Engineer: The target is a demethylase from Bacillota, possibly a single domain of it.

Target sequence: MSIRKMKIQQGYIVYQIPAEEIVKLREADCFGNLCDSCNQTIEDTYYIPVLNWGMCKKCFDEWKETAIFYKEDTDFEELNIHWIEKWCDRLNISMTNTTFH

Starting minibinder, 86 residues: PSEFEIHREIIMKFVRRRIERLKGKGEPNLRQLVQEVVHNVKQFLRLFGISLDEMERYERELYGNVHSADRLAEAMRRVVEFLEGA

The two are predicted to dock like this:
């Protein structure tokens, strides 16, 4: 199982974290068990570095449709990209890049 | 600059950008902007071992103003001032 690193159309990086991998990250206190947007319990988690949020699929799909790219937010996004990738490396969680043309 | 100062500058800019969105012509989701600010400022404070007591007061003010972009912008400016003095 691996985390999928993707870039949405607007340009933000997103990590799709399967239920099996999110358990490892929760055990390390990296994530809670609730969607940061709707507070419902989640399994498969979409981590969004520019927000530093873990979302359920429903909330992610809604956010993705209305998200606006702000170049000025890339400093916060990069900070959180380094954070999640550091933890994945530490926990030996594999990651695949998904590119869509 | 120290790791703390780098993170503080980034989180201050993050909040300032939300203030600018409140002043813009769009119709931002005010509650979502509050959620973003509260979540990330608290995480910054926890990361560097800073008490959450003052931020909890700002949190109550922010959520109390989710109906008014002008009032919310004022409340977020106080959060930036708090971060600057942290």
């Amino acid at each position: 199982m691996s985390i999928r690193k993707m870039k949405i159309q607007q340009g933000y990086i997103v990590y799709q974290i399967p239920a099996e991998e999110i358990v490892k990250l929760r055990e390390a206190d990296c994530f809670g068990n609730l969607c940061d947007s709707c507070n419902q319990t989640i399994e498969d988690t979409y981590y969004i570095p520019v927000l530093n949020w873990g979302m359920c699929k429903k909330c992610f799909d809604e956010w993705k449709e209305t998200a606006i790219f702000y170049k000025e937010d890339t400093d916060f996004e990069e900070l959180n990209i380094h954070w999640i990738e550091k933890w994945c490396d530490r926990l030996n969680i594999s990651m695949t890049n998904t590119t869509f043309h | 600059p120290s790791e703390f100062e780098i993170h503080r500058e980034i989180i201050m800019k993050f909040v300032r950008r939300r203030i600018e969105r409140l002043k813009g012509k769009g119709e931002p989701n005010l509650r979502q902007l509050v959620q973003e600010v509260v979540h990330n400022v608290k995480q910054f404070l926890r990361l560097f071992g800073i008490s959450l007591d003052e931020m909890e007061r700002y949190e109550r003010e922010l959520y109390g103003n989710v109906h008014s972009a002008d009032r919310l912008a004022e409340a977020m400016r106080r959060v930036v001032e708090f971060l600057e003095g942290a």

Where does the binder sit?

Analyst: All structures and binding effects discussed here are computed, not measured. The binder's first helix lies along an acidic stretch of the target, E72, D73 and D75, and the neighbouring Y70, F76 and L79. Its second helix meets the target's L51, N52 and W53. Each trial changes a binder residue and is compared with the baseline, the best design so far.

Engineer: What does R21K, in the first helix, do?

Analyst: It is expected to hurt. R21 rests against the target's Y70 and forms a salt bridge with D73, whereas the lysine variant cannot be placed reliably. Lysine keeps the charge, so arginine's flat, branched tip may matter too. The starting design remains the baseline.

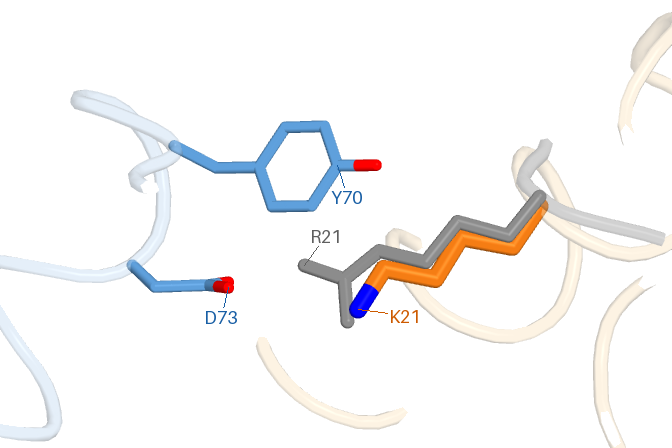
R21K is shown with the old side chain in gray, the new one in orange, and target residues Y70 and D73 in blue. Each close-up shows one of several predicted models, with close polar atoms joined by dashes; the discussion ignores those that don't recur across predictions.

Engineer: And F14L, on the same helix?

Analyst: That is predicted to be harmful. Leucine still meets the target's F76, and binder I11 joins in, but binder Q32 leaves target W53. An aromatic ring probably fits F76 better than the smaller leucine does.

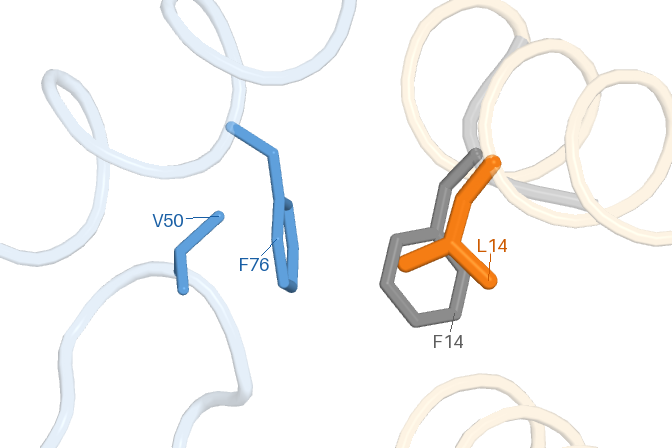
F14L is shown beside target residues V50 and F76.

Engineer: How does R18N fare, a turn further along?

Analyst: It is expected to hurt badly. R18 pairs with the target's D73, and with asparagine the binder's placement becomes uncertain. A short, neutral side chain presumably cannot replace that salt bridge.

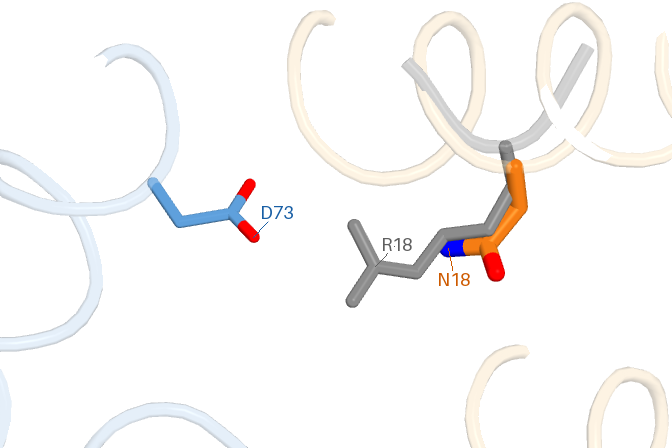
R18N is shown with target residue D73.

Engineer: What about E36R, in the second helix?

Analyst: This change is predicted to be harmful. E36 lies against target L51 and W53, while arginine keeps only W53. Binder Q35 and H39 also lose W53, and R21 comes off target Y70, suggesting that the longer, oppositely charged residue shifts the whole binder.

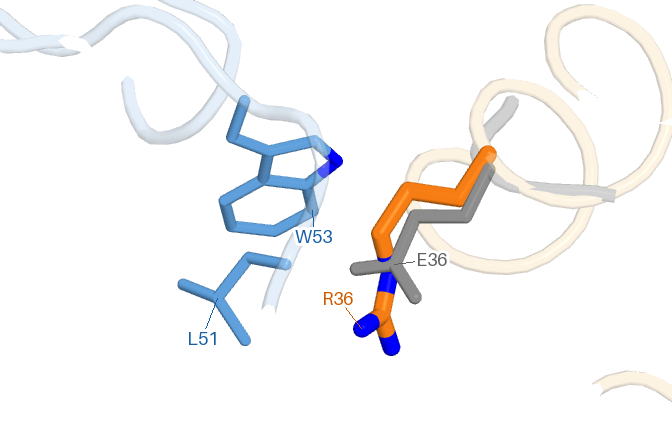
E36R is shown near target L51 and W53, with the old binder laid onto the new pose.

Engineer: Back in the first helix, what happens with K13T?

Analyst: It is predicted to be very harmful. K13 only grazes the target's D75, yet the variant has no dependable placement. The contacts don't explain so large an effect. Lost positive charge near the acidic stretch, or threonine's poorer fit in helices, could contribute.

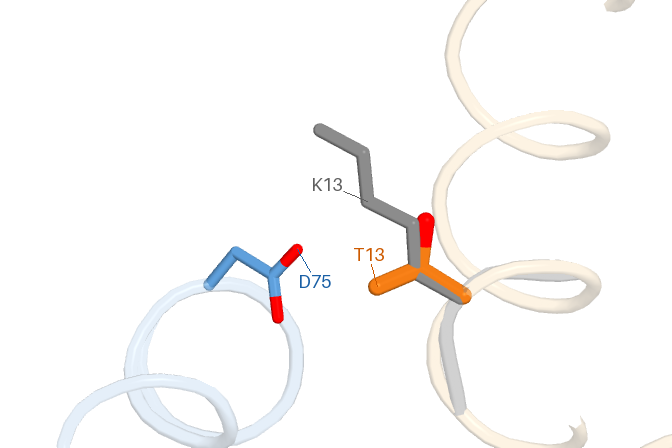
K13T is shown near target D75, with the variant laid onto the earlier design's pose.

Engineer: And Q32R, in the second helix?

Analyst: It is expected to help. Glutamine and arginine both lie against the target's W53, so the contacts alone give no reason. Arginine's positive tip may interact favorably with the electron-rich tryptophan ring. Q32R enters the baseline.

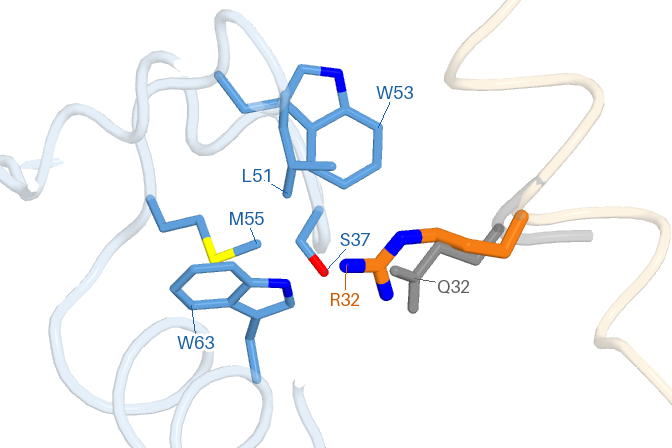
Q32R is shown among target residues S37, L51, W53, M55 and W63.

Engineer: With that in place, what does E36S do?

Analyst: The change is expected to hurt, and is set aside. In this baseline E36 touches target W53, but serine makes no lasting contact. Binder N40 loses its hydrogen bond to the target's L51 backbone and R17 its packing against target D73, although I11 gains target F76. Serine seems too short to support this part of the interface.

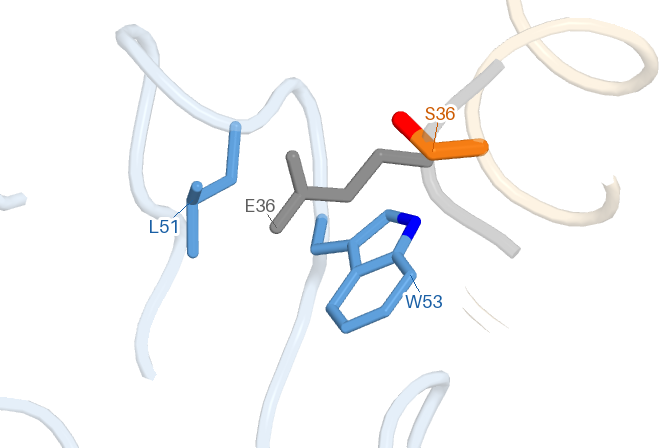
E36S is shown with target residues L51 and W53.

Engineer: How about R21M?

Analyst: It is predicted to be harmful. Methionine merely brushes target Y70 and cannot form the salt bridge to D73. Binder R17 moves toward Y70, giving up its bonds to the target's E72 backbone and D75, while binder K13 picks up E72 and D75. That rearrangement apparently fails to compensate.

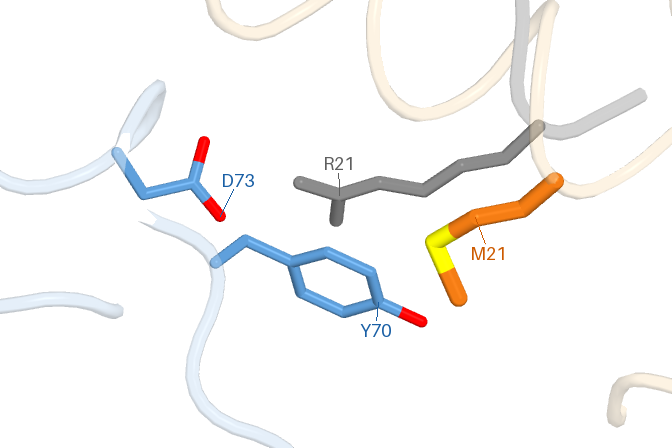
R21M is shown beside target residues Y70 and D73.

Engineer: And the same substitution a turn earlier, R18M?

Analyst: That is expected to hurt a great deal. Methionine finds no stable partner, the salt bridge to target D73 disappears, and binder R17 stops packing against D73, though I11 reaches target F76. Together with R18N, this points to charge as what position 18 supplies.

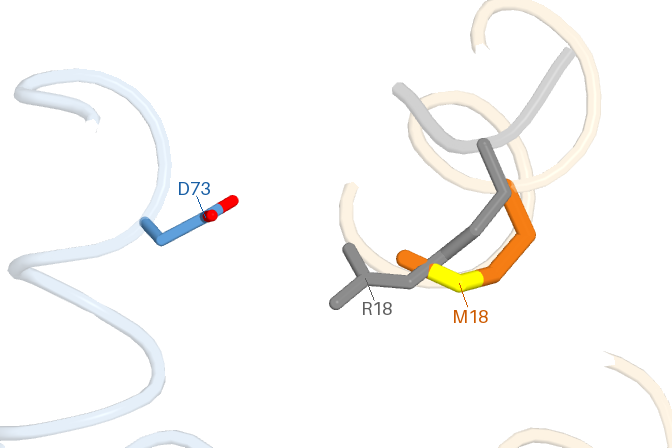
R18M is shown near target residue D73.

Engineer: What does N40H do in the second helix?

Analyst: It is predicted to be severely harmful. N40 hydrogen-bonds to the target's L51 backbone and to N52, and sits against F76. With histidine, no trustworthy arrangement emerges. Asparagine's small amide can both donate and accept hydrogen bonds, and a bulkier ring probably cannot match its geometry.

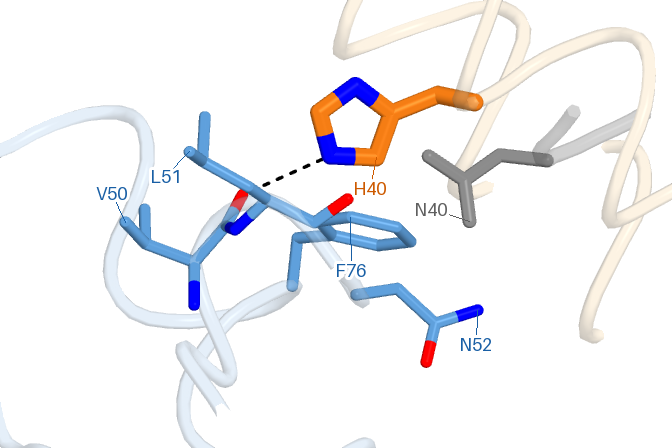
N40H is shown among target residues V50, L51, N52 and F76.

Engineer: What is the prediction for R21L?

Analyst: It is expected to hurt. Leucine retains the contact with target Y70 but loses the D73 salt bridge, and binder K13 and R17 rearrange as they do with methionine. Covering Y70 appears insufficient by itself.

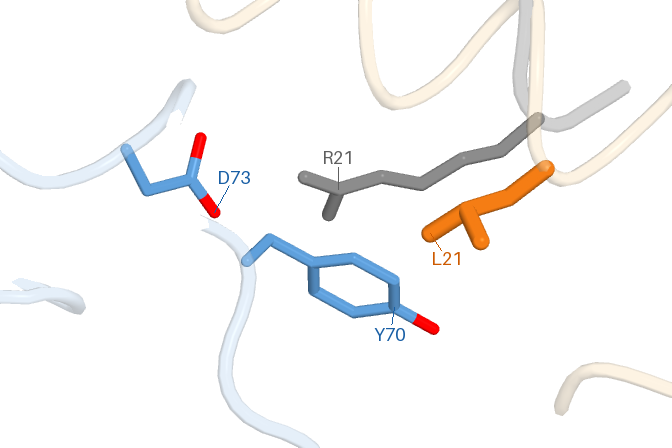
R21L is shown with target residues Y70 and D73.

Engineer: And I10V, earlier in the first helix?

Analyst: This is predicted to be harmful. I10 spans the target's D75, F76 and L79. Valine, one carbon smaller, no longer reaches L79, and that lost hydrophobic contact is the likely cost. The baseline still carries only Q32R.

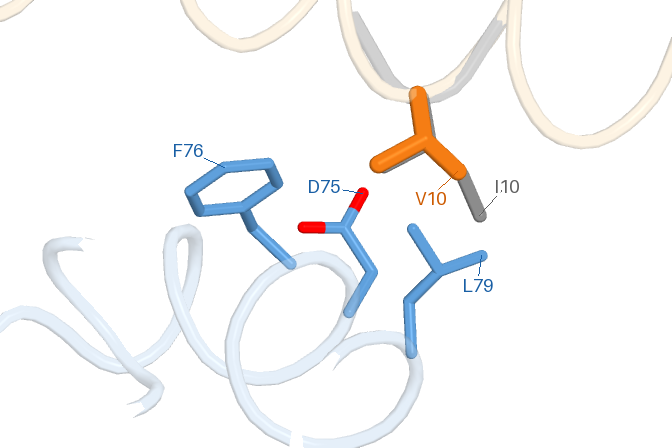
I10V is shown beside target residues D75, F76 and L79.

Engineer: How does Q35A fare in the second helix?

Analyst: It is expected to help greatly. Alanine touches target W53 just as glutamine does, and binder R21 gains a salt bridge to target E72. A small, helix-favoring residue may let the binder settle better without confining a polar amide beside the ring. The baseline becomes Q32R+Q35A.

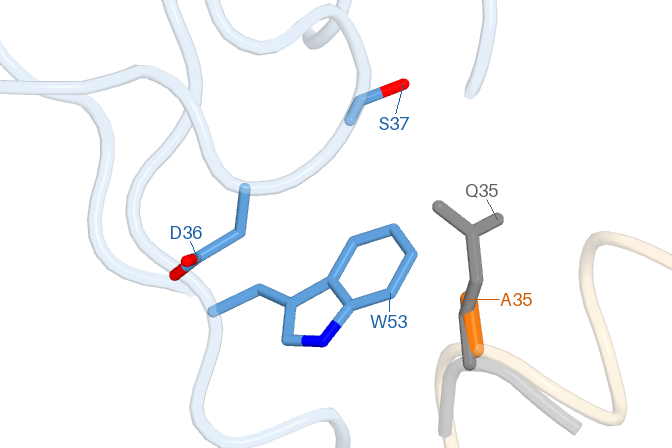
Q35A is shown near target residues D36, S37 and W53.

Engineer: What about R17D, in the first helix?

Analyst: It is predicted to be very harmful. R17 packs against target E72 and D73, hydrogen-bonds to the E72 backbone, and forms salt bridges with D73 and D75. Aspartate keeps only the E72 packing and puts a negative charge near D73, where repulsion is likely. Binder K13 takes over the backbone bond, while I10 loses D75.

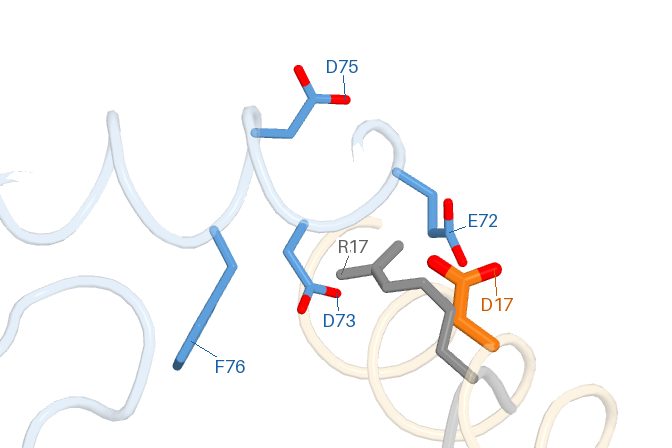
R17D is shown among target residues E72, D73, D75 and F76.

Engineer: And R17P?

Analyst: That is also expected to hurt badly. Proline touches target E72 but makes none of arginine's polar bonds, although binder K13 now pairs with target D75. Proline may distort the helix as well, but the lost arginine network is the likely cause common to both changes.

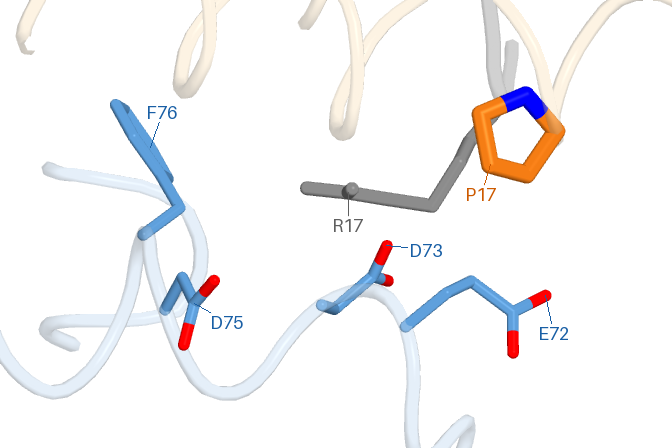
R17P is shown with target residues E72, D73, D75 and F76.

Engineer: What does Q43F do, further along the second helix?

Analyst: It is predicted to be helpful. Q43 hydrogen-bonds to target N52 in the starting design, but hardly reaches it in the current baseline. Phenylalanine lies against both N52 and target W83, plausibly trading a marginal polar contact for aromatic packing. Q43F joins the baseline.

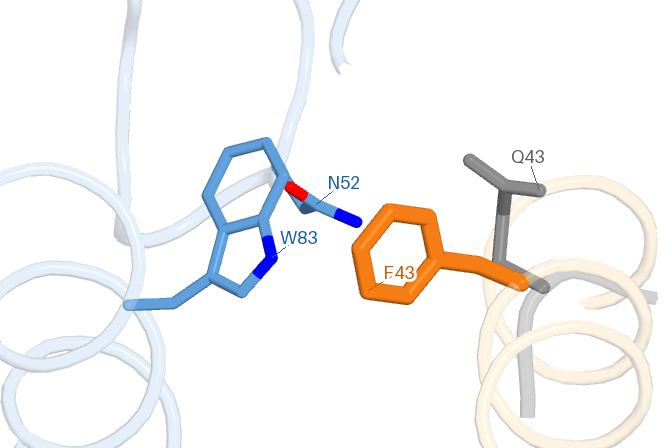
Q43F is shown beside target residues N52 and W83.

Engineer: And H7D, near the start of the first helix?

Analyst: It is predicted to be harmless, with no gain either. Histidine and aspartate both touch the target's L79, suggesting that this contact depends little on which is present. The baseline keeps H7.

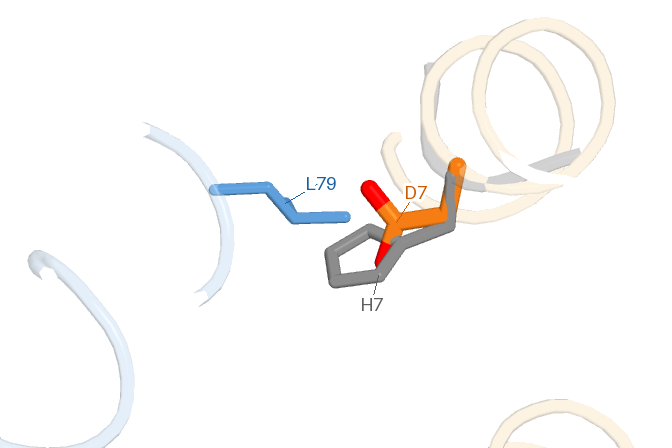
H7D is shown with target residue L79.

Engineer: Which design comes out best overall?

Analyst: It is Q32R+Q35A+Q43F, which is predicted to bind far better than the start and has a confidently modelled interface.

Final sequence: PSEFEIHREIIMKFVRRRIERLKGKGEPNLRRLVAEVVHNVKFFLRLFGISLDEMERYERELYGNVHSADRLAEAMRRVVEFLEGA

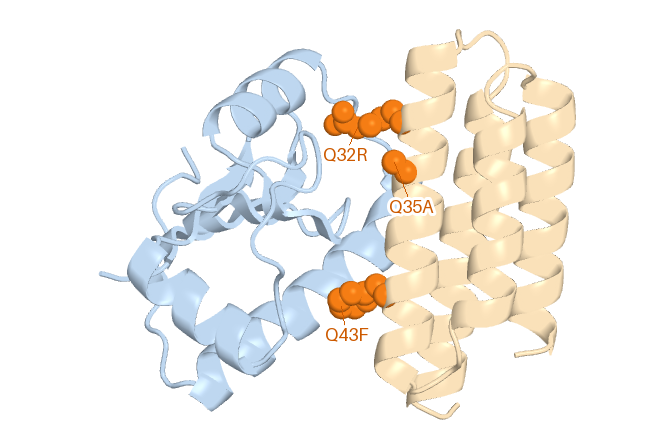
The whole final complex is shown with the target in pale blue, the binder in pale orange, and the side chains of Q32R+Q35A+Q43F as orange spheres.

Engineer: So what does this target want from a binder?

Analyst: On the first helix, the predictions favor arginines at 17, 18 and 21 facing the target's acidic E72, D73 and D75, with lysine kept at 13. Beside them, they favor I10 to reach target L79 and aromatic F14 against target F76. Position 7 accepts either histidine or aspartate.

On the second helix, they favor surrounding target W53 with arginine at 32, a small alanine at 35 and glutamate at 36. Binder H39 also touches that ring, but no trial tests it. Position 40 is best left as asparagine for its hydrogen bonds to target L51 and N52, and position 43 suits an aromatic ring reaching target W83.

The predictions argue against removing or reversing positive charge opposite the acidic stretch, substituting even lysine at 21, shrinking the hydrophobic residues at 10 and 14, putting serine or arginine at 36, or placing histidine at 40.